Client: My starting design is a nanobody against a ferredoxin from Paenibacillaceae, numbered sequentially rather than by an antibody scheme. How does it sit?

Target: MHNGNRTEWFWKTIQRANSDREKLKDVLWNFELDELISFQEEFVDFSIELQDQPYTDYMEESEDGIEDIANWVVSKGKAFYDEILRNPQSLPRSVNLLSHEILYGVADEVCFEKYRKSTEVY

Starting design: QVQLQESGGGLVQAGGSLRLSCAASGSISSFSILGWYRQAPGKEREFVAAIAGRKITFYADSVKGRFTISRDNAKNTVYLQMNSLKPEDTAVYYCAVSESGDFDFDYWGQGTQVTVSS

Folding the sequences together gives this model.
């Protein structure tokens, strides 16, 4: 699923955002359309890995809540993502108060503002 | 074939709130974009808000912070919560669907009138 060069690039991009949607928007503003799509593809791919067992066993949320938690974990960066893979019991039960740190969808916001398109990856 | 029916429009005083609903008949895929447009008399139809997937949202600058779009996939329904309404928000509001997942909308509702009095 993940290409090593794309994966490294993806996590470096996440790191530059420091869990801040506006910082990510600034970083992504210089991306071409194909790079925005690739970024969103990597984001969704990493998030989907957490939206299944055993990780969902530690989440007591609706389908939407599960997605929010997964997206939040990706948004926190590679080190935290890898920690969750090793220790899923560390997953929060909810991220409602942390929703502002969720970086999911920022690529589509940039894509809309620059190109009047979506990434078509959700 | 998707048919769209808006509801929830009406007359409201400035500063008030309304919630618009748009019920869709037929299947709407997870790749579809659902949106709201509005048209005031003598003006062109303009974009208001859209939602892609479950939570990717887009807003016109004029409504950011005041309007919230959401979606209930089980009911094939999209909602537009409109708060802090202004007379400038007066328009016919149209629901729209793009099945291709871009901003070229394929299906349109008949519209619901929203009137904001000062």
């Amino acid at each position: 699923m993940h290409n090593g060069n794309r994966t490294e690039w993806f996590w470096k991009t996440i790191q530059r955002a420091n869990s801040d949607r506006e910082k990510l928007k600034d970083v992504l503003w210089n991306f071409e359309l194909d790079e925005l799509i690739s970024f969103q593809e990597e984001f969704v791919d990493f998030s989907i890995e957490l939206q299944d067992q055993p990780y969902t066993d530690y989440m007591e949320e609706s389908e939407d809540g599960i997605e929010d938690i997964a997206n939040w974990v990706v948004s926190k960066g590679k080190a935290f993502y890898d920690e969750i893979l090793r220790n899923p019991q560390s997953l929060p039960r909810s991220v409602n108060l942390l929703s502002h740190e969720i970086l999911y969808g920022v690529a589509d916001e940039v894509c809309f503002e620059k190109y009047r398109k979506s990434t078509e990856v959700y | 074939q998707v048919q769209l029916q808006e509801s929830g429009g009406g007359l409201v005083q400035a500063g008030g709130s309304l919630r618009l609903s748009c019920a869709a008949s037929g299947s709407i895929s997870s790749f579809s974009i659902l949106g709201w447009y509005r048209q005031a008399p003598g003006k062109e139809r303009e974009f208001v808000a859209a939602i892609a997937g479950r939570k990717i949202t887009f807003y016109a600058d004029s409504v950011k912070g005041r309007f919230t779009i959401s979606r209930d996939n089980a009911k094939n329904t999209v909602y537009l919560q409109m708060n802090s309404l202004k007379p400038e928000d007066t328009a016919v509001y149209y629901c729209a669907v793009s099945e291709s997942g871009d901003f070229d909308f394929d299906y349109w509702g008949q519209g619901t009138q929203v009137t904001v009095s000062s």

Consultant: Every structure and binding effect here is predicted, not measured. The binder's CDR2 faces an acidic patch, with R54 pairing with target E63 and D64, and K55 with D68. Binder A52 rests on target Y122, and I56 nestles among Y104, G105, D108 and Y122. Binder F47, F58 and F103 gather around target F112. In CDR3, G101's backbone hydrogen-bonds to target S118, and D102 lies near target E120.

Client: For the first trial, is complex formation favoured or disfavoured by I56L?

Consultant: Disfavoured, in the prediction. Isoleucine fits against target Y104, G105, D108 and Y122, whereas the leucine variant has no reliable placement. Shifting the branch point may spoil the fit in this version of CDR2.

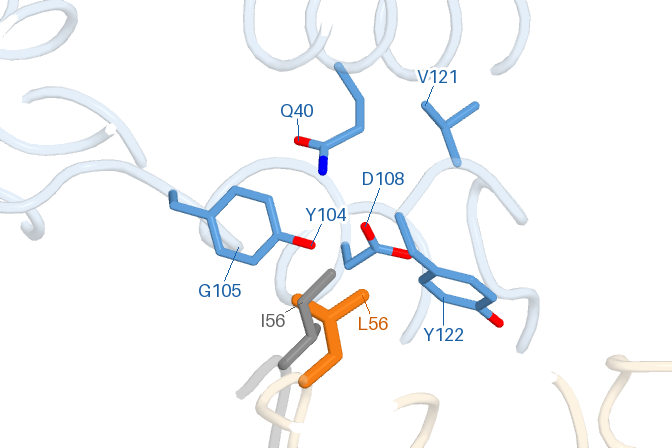
Binder mutation I56L by target Y104, G105, D108 and Y122, with the old side chain gray, the new one orange and target residues blue. In every panel, a dashed line is a polar contact in that particular model; the description keeps to bonds found in a majority of the models.

Client: Is this binder improved by F103W?

Consultant: It appears not; predicted binding worsens. This CDR3 phenylalanine lies against target F112 and K117. With tryptophan the docking becomes uncertain, perhaps because the double ring is too bulky.

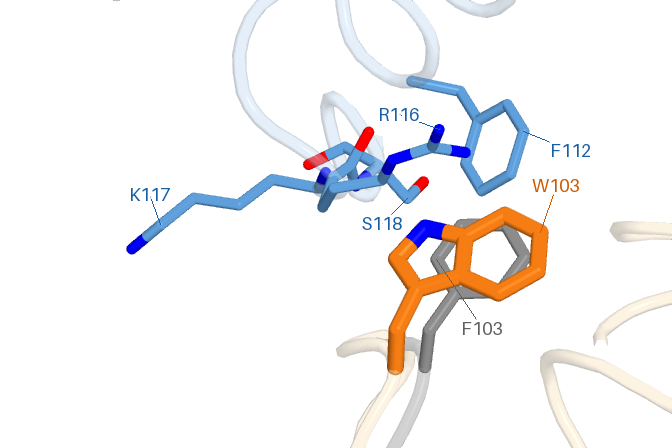
F103W beside target F112, R116, K117 and S118.

Client: Suppose G101Y were introduced. What would happen to binding?

Consultant: It is predicted to weaken. Tyrosine leans on target E120 and Y122, but the backbone hydrogen bond to S118 disappears, and binder K64 nears the like-charged target K25. Glycine's flexibility may matter more than added surface.

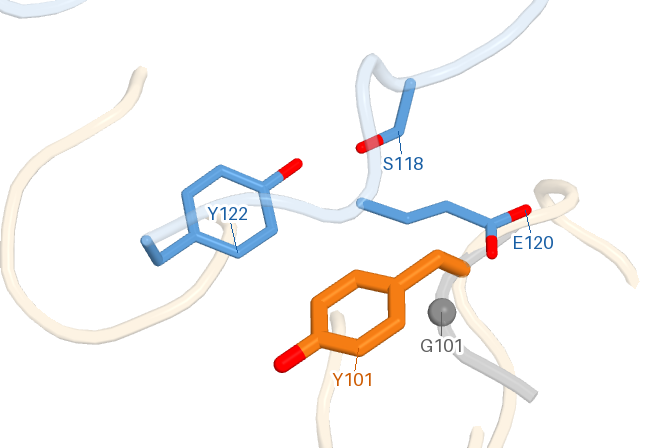
G101Y with target S118, E120 and Y122.

Client: Would the I33T variant bind weaker than the running best, or stronger?

Consultant: Weaker, the prediction says. In CDR1, I33 only grazes target S118 and Y122, yet threonine leaves the complex poorly defined. Such light contact explains little; isoleucine might support the neighbouring loops.

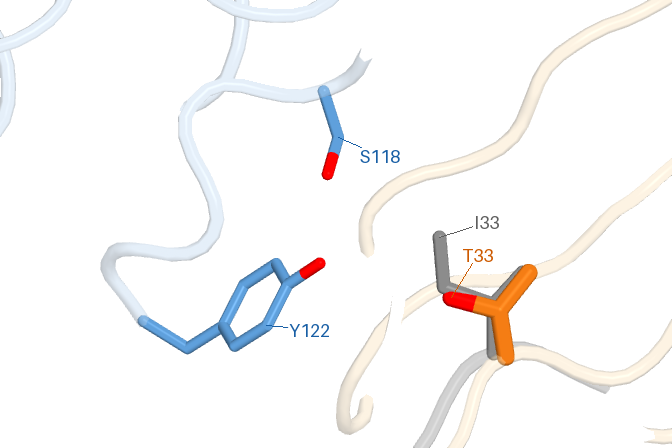
I33T near target S118 and Y122.

Client: Is D102S deleterious to binding?

Consultant: No, it is predicted to be advantageous. Aspartate sits near the negative target E120, while neutral serine merely brushes it, probably relieving repulsion. Binder F58 also gains contact with target S118. D102S enters the running best.

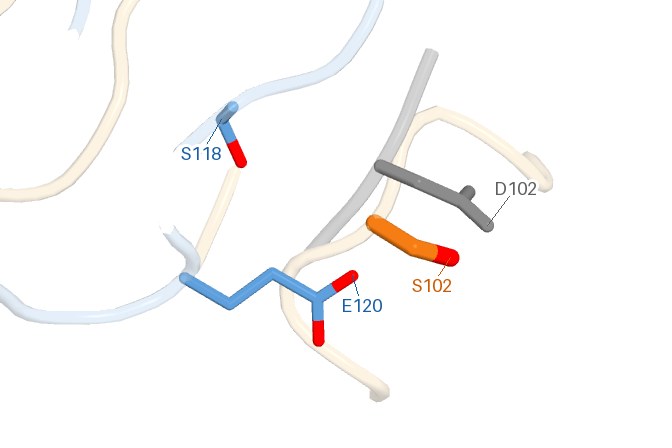
D102S next to target S118 and E120.

Client: Should I expect I33L+I56S+G101A to boost binding?

Consultant: No, expect a steep decline. In the running best, all three positions touch target Y122, G101 through a backbone hydrogen bond. The variant finds no dependable binding mode. Serine would remove much of position 56's nonpolar surface, but the blame cannot be apportioned.

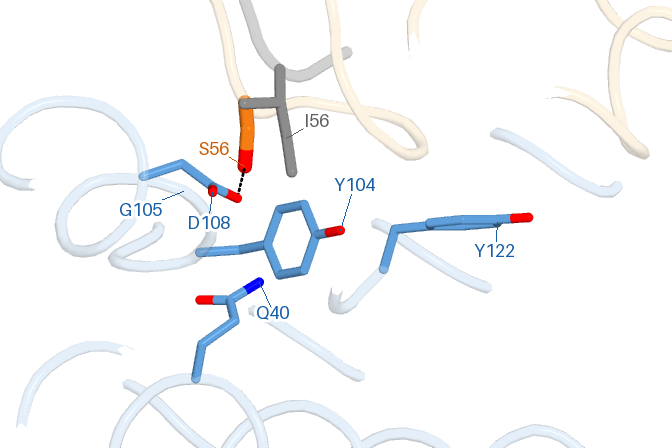
I56S among target Y104, G105, D108 and Y122.

Client: Is complex formation favoured or disfavoured by F103L?

Consultant: Disfavoured, as modelled. Phenylalanine reaches target F112, R116 and K117; leucine keeps only F112. Binder F58 trades target S118 for E109, and G101's hydrogen bond moves from Y122 to S118. In this setting, the smaller side chain seems to cover too little.

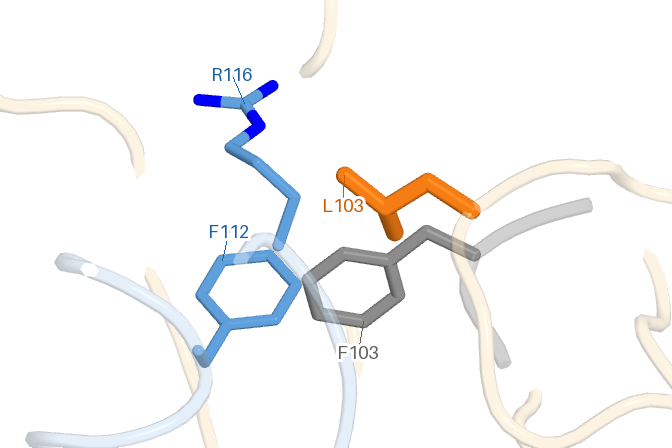
F103L with target F112 and R116, the old binder overlaid on the new pose.

Client: Is the binder improved by R54K?

Consultant: It appears not; computed binding worsens. Lysine preserves the salt bridges to target D64 and E67 but loses arginine's packing against E63 and D64. Binder K55 gains a hydrogen bond to target D64's backbone, apparently without compensating.

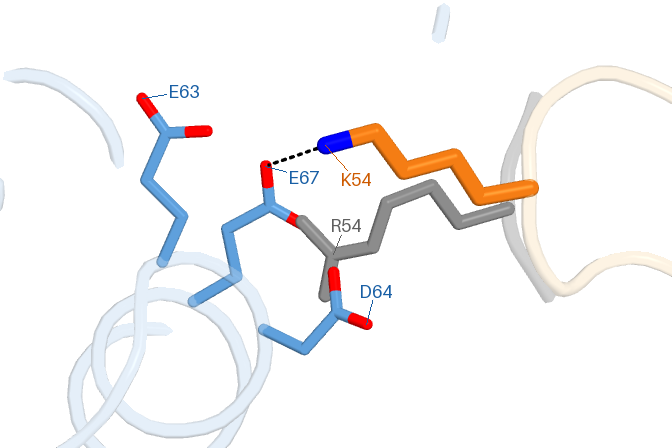
R54K facing target E63, D64 and E67.

Client: Suppose G53P+K55R+I56L were introduced. What would happen?

Consultant: Predicted binding improves, making this the running best. Proline meets target Y122, where glycine had no steady contact. Arginine extends lysine's salt bridge with D68 to D64 and E67, and hydrogen-bonds to D64's backbone. Leucine keeps isoleucine's partners. Binder R54 exchanges its D64 salt bridge for a hydrogen bond to target Q51, although F103 loses target K117 and binder D61 nears the like-charged E113.

Since I56L alone scored a predicted loss, a stiffer loop or wider charge network may be responsible, but neither is isolated.

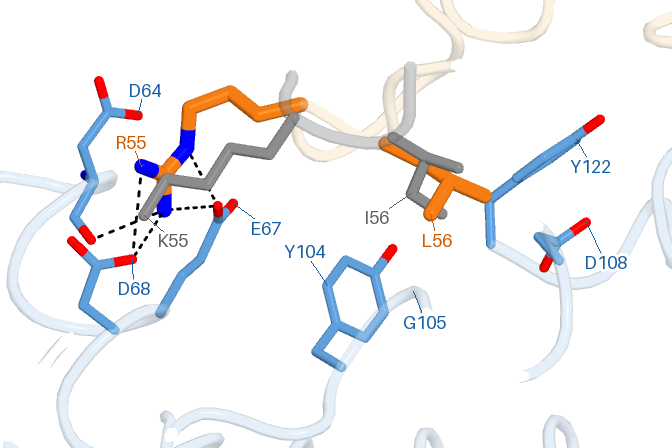
K55R and I56L with target D64, E67, D68, Y104, G105, D108 and Y122.

Client: Would I33L+R55S+F103L bind weaker than the running best, or stronger?

Consultant: Far weaker, by prediction, with no trustworthy arrangement. Beforehand, I33 skims target S118 and Y122, F103 touches F112 and S118, and R55 engages three acids. Serine cannot form those salt bridges, making it a plausible but unproven cause.

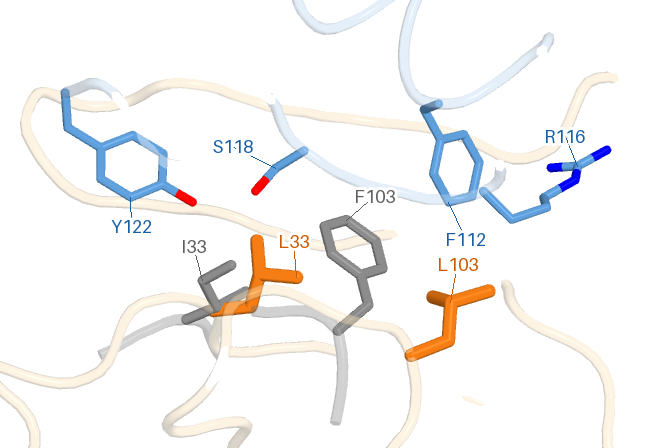
F103L and I33L near target F112, R116, S118 and Y122, the variant overlaid on the earlier design's pose.

Client: Is F103L alone deleterious to the present running best?

Consultant: No, here it is predicted to be advantageous, and it carries forward. Leucine retains phenylalanine's contacts with target F112 and S118 and adds K117. The same mutation lost K117 earlier, so the remodelled CDR2 may change how CDR3 meets the target.

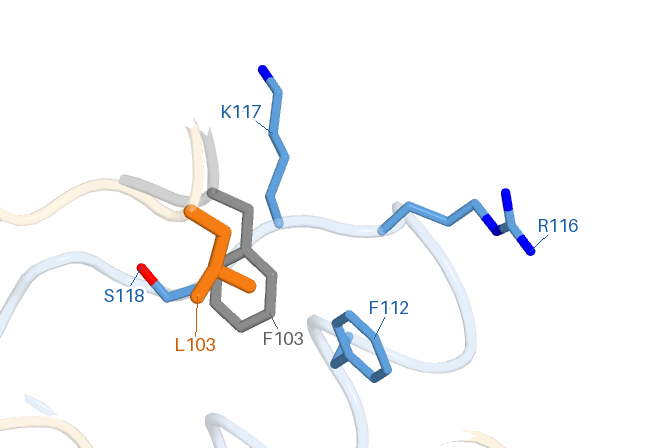
F103L against target F112, R116, K117 and S118.

Client: Should I expect R54K to boost binding now?

Consultant: No, expect little change; R54 stays. Lysine gives up the hydrogen bond to target Q51 and the E67 salt bridge, but still lies along E67 and Y104, bonds to Y122's backbone, and adds packing on Y122. Unlike before, it keeps arginine's packing partners, which may explain the tolerance.

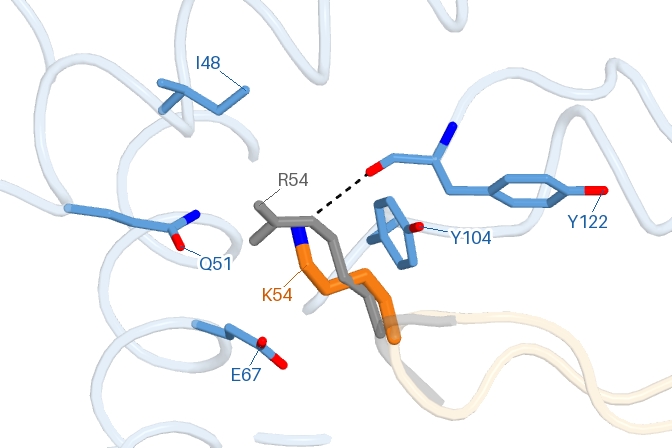
R54K among target Q51, E67, Y104 and Y122.

Client: Is complex formation favoured or disfavoured by P53T+F58Y+G101Y?

Consultant: Strongly disfavoured, in the model. Y58 adds a hydrogen bond to target D108, and Y101 adds packing on Y122. However, T53 loses proline's contact with Y122 and only skims Y104, while binder R54 shifts from target Q51 and Y122 toward D64. CDR2 may be disturbed, though no single mutation is shown responsible.

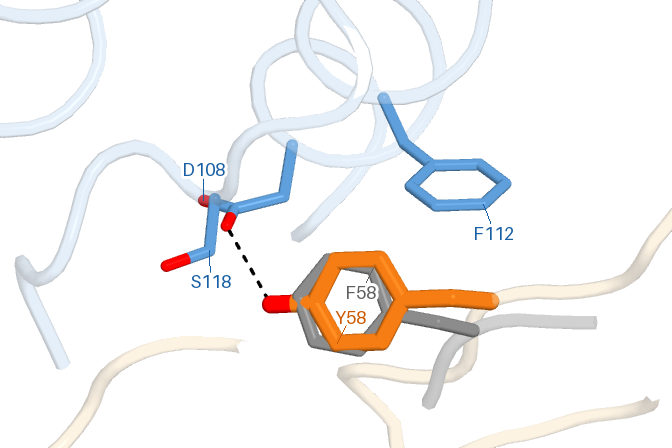
F58Y beside target D108, F112 and S118.

Client: Is the binder improved by R54P+G101E+S102D?

Consultant: It appears not; predicted binding worsens sharply, and no convincing complex emerges. Proline cannot reproduce R54's side-chain bonds to target Q51 and E67. The other mutations replace G101, bonded to target Y122, and neutral S102 with acids near target E120. Any of these could contribute.

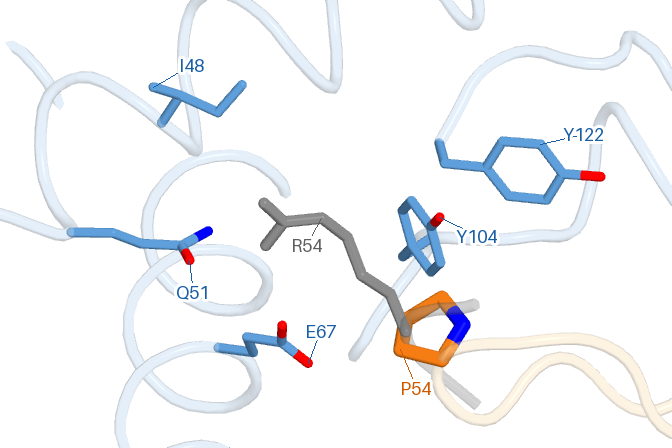
R54P with target Q51, E67, Y104 and Y122.

Client: Suppose Y59K were introduced. What would happen?

Consultant: Probably little change, according to the prediction. Both side chains at this CDR2 position scarcely reach target F112, so little seems at stake. Y59 stays.

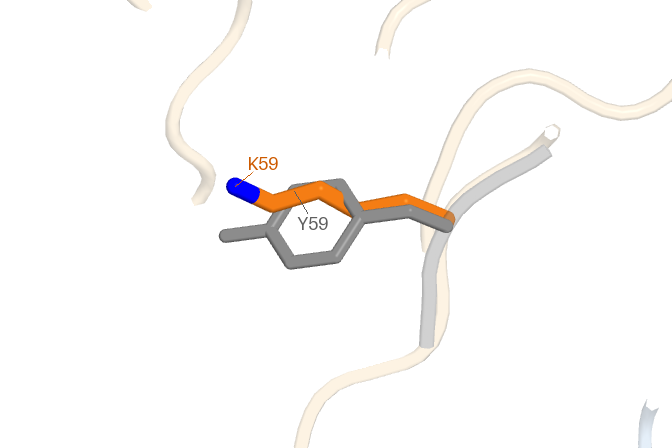
Y59K, with no target residue close enough to draw.

Client: Would Y59G+G101S+S102R bind weaker than the running best, or stronger?

Consultant: Weaker, as computed. Position 59 remains peripheral. S101 keeps the hydrogen bond to target Y122 and adds others to S118 and E120, while R102 presses against E120, which serine only brushed. Yet binder L103 loses target K117. That loss or altered loop shape might outweigh the gains; the contacts don't settle it.

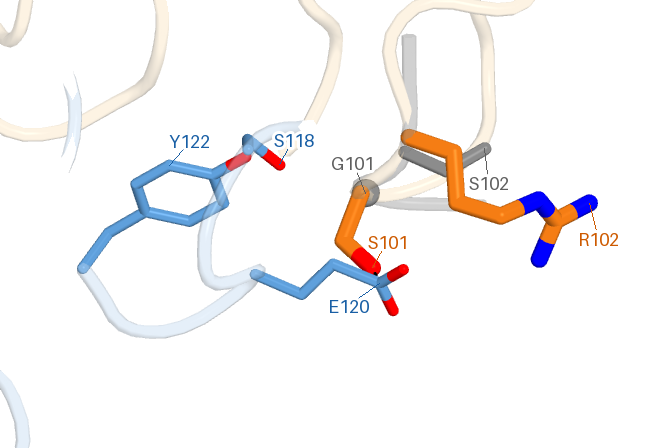
G101S and S102R by target S118, E120 and Y122.

Client: Which design is best overall?

Consultant: The one carrying G53P+K55R+I56L+D102S+F103L. It is predicted to bind far better than the start, with a confidently modelled interface.

Final design: QVQLQESGGGLVQAGGSLRLSCAASGSISSFSILGWYRQAPGKEREFVAAIAPRRLTFYADSVKGRFTISRDNAKNTVYLQMNSLKPEDTAVYYCAVSESGSLDFDYWGQGTQVTVSS

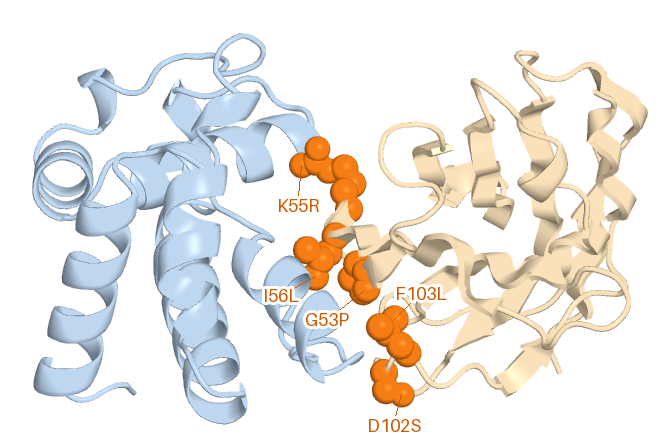
The final complex, target pale blue and binder pale orange, with side chains differing from the start as orange spheres.

Client: What does this target want from a binder?

Consultant: The predictions favour long, positive side chains at binder 54 and 55, facing target D64, E67 and D68. Arginine serves at both, with lysine tolerated at 54 only in the later design. Around target Y104 and Y122, they favour nonpolar packing from A52, P53 and L56, with leucine succeeding only alongside P53 and R55. Target F112 is covered by binder F47, F58 and a medium-sized hydrophobic residue at 103, leucine once CDR2 is remodelled.

They also favour keeping I33 and G101, with a small neutral residue at 102. Avoid acids near target E120, tryptophan at 103, and assuming that extra contacts help or that a mutation behaves alike in every background.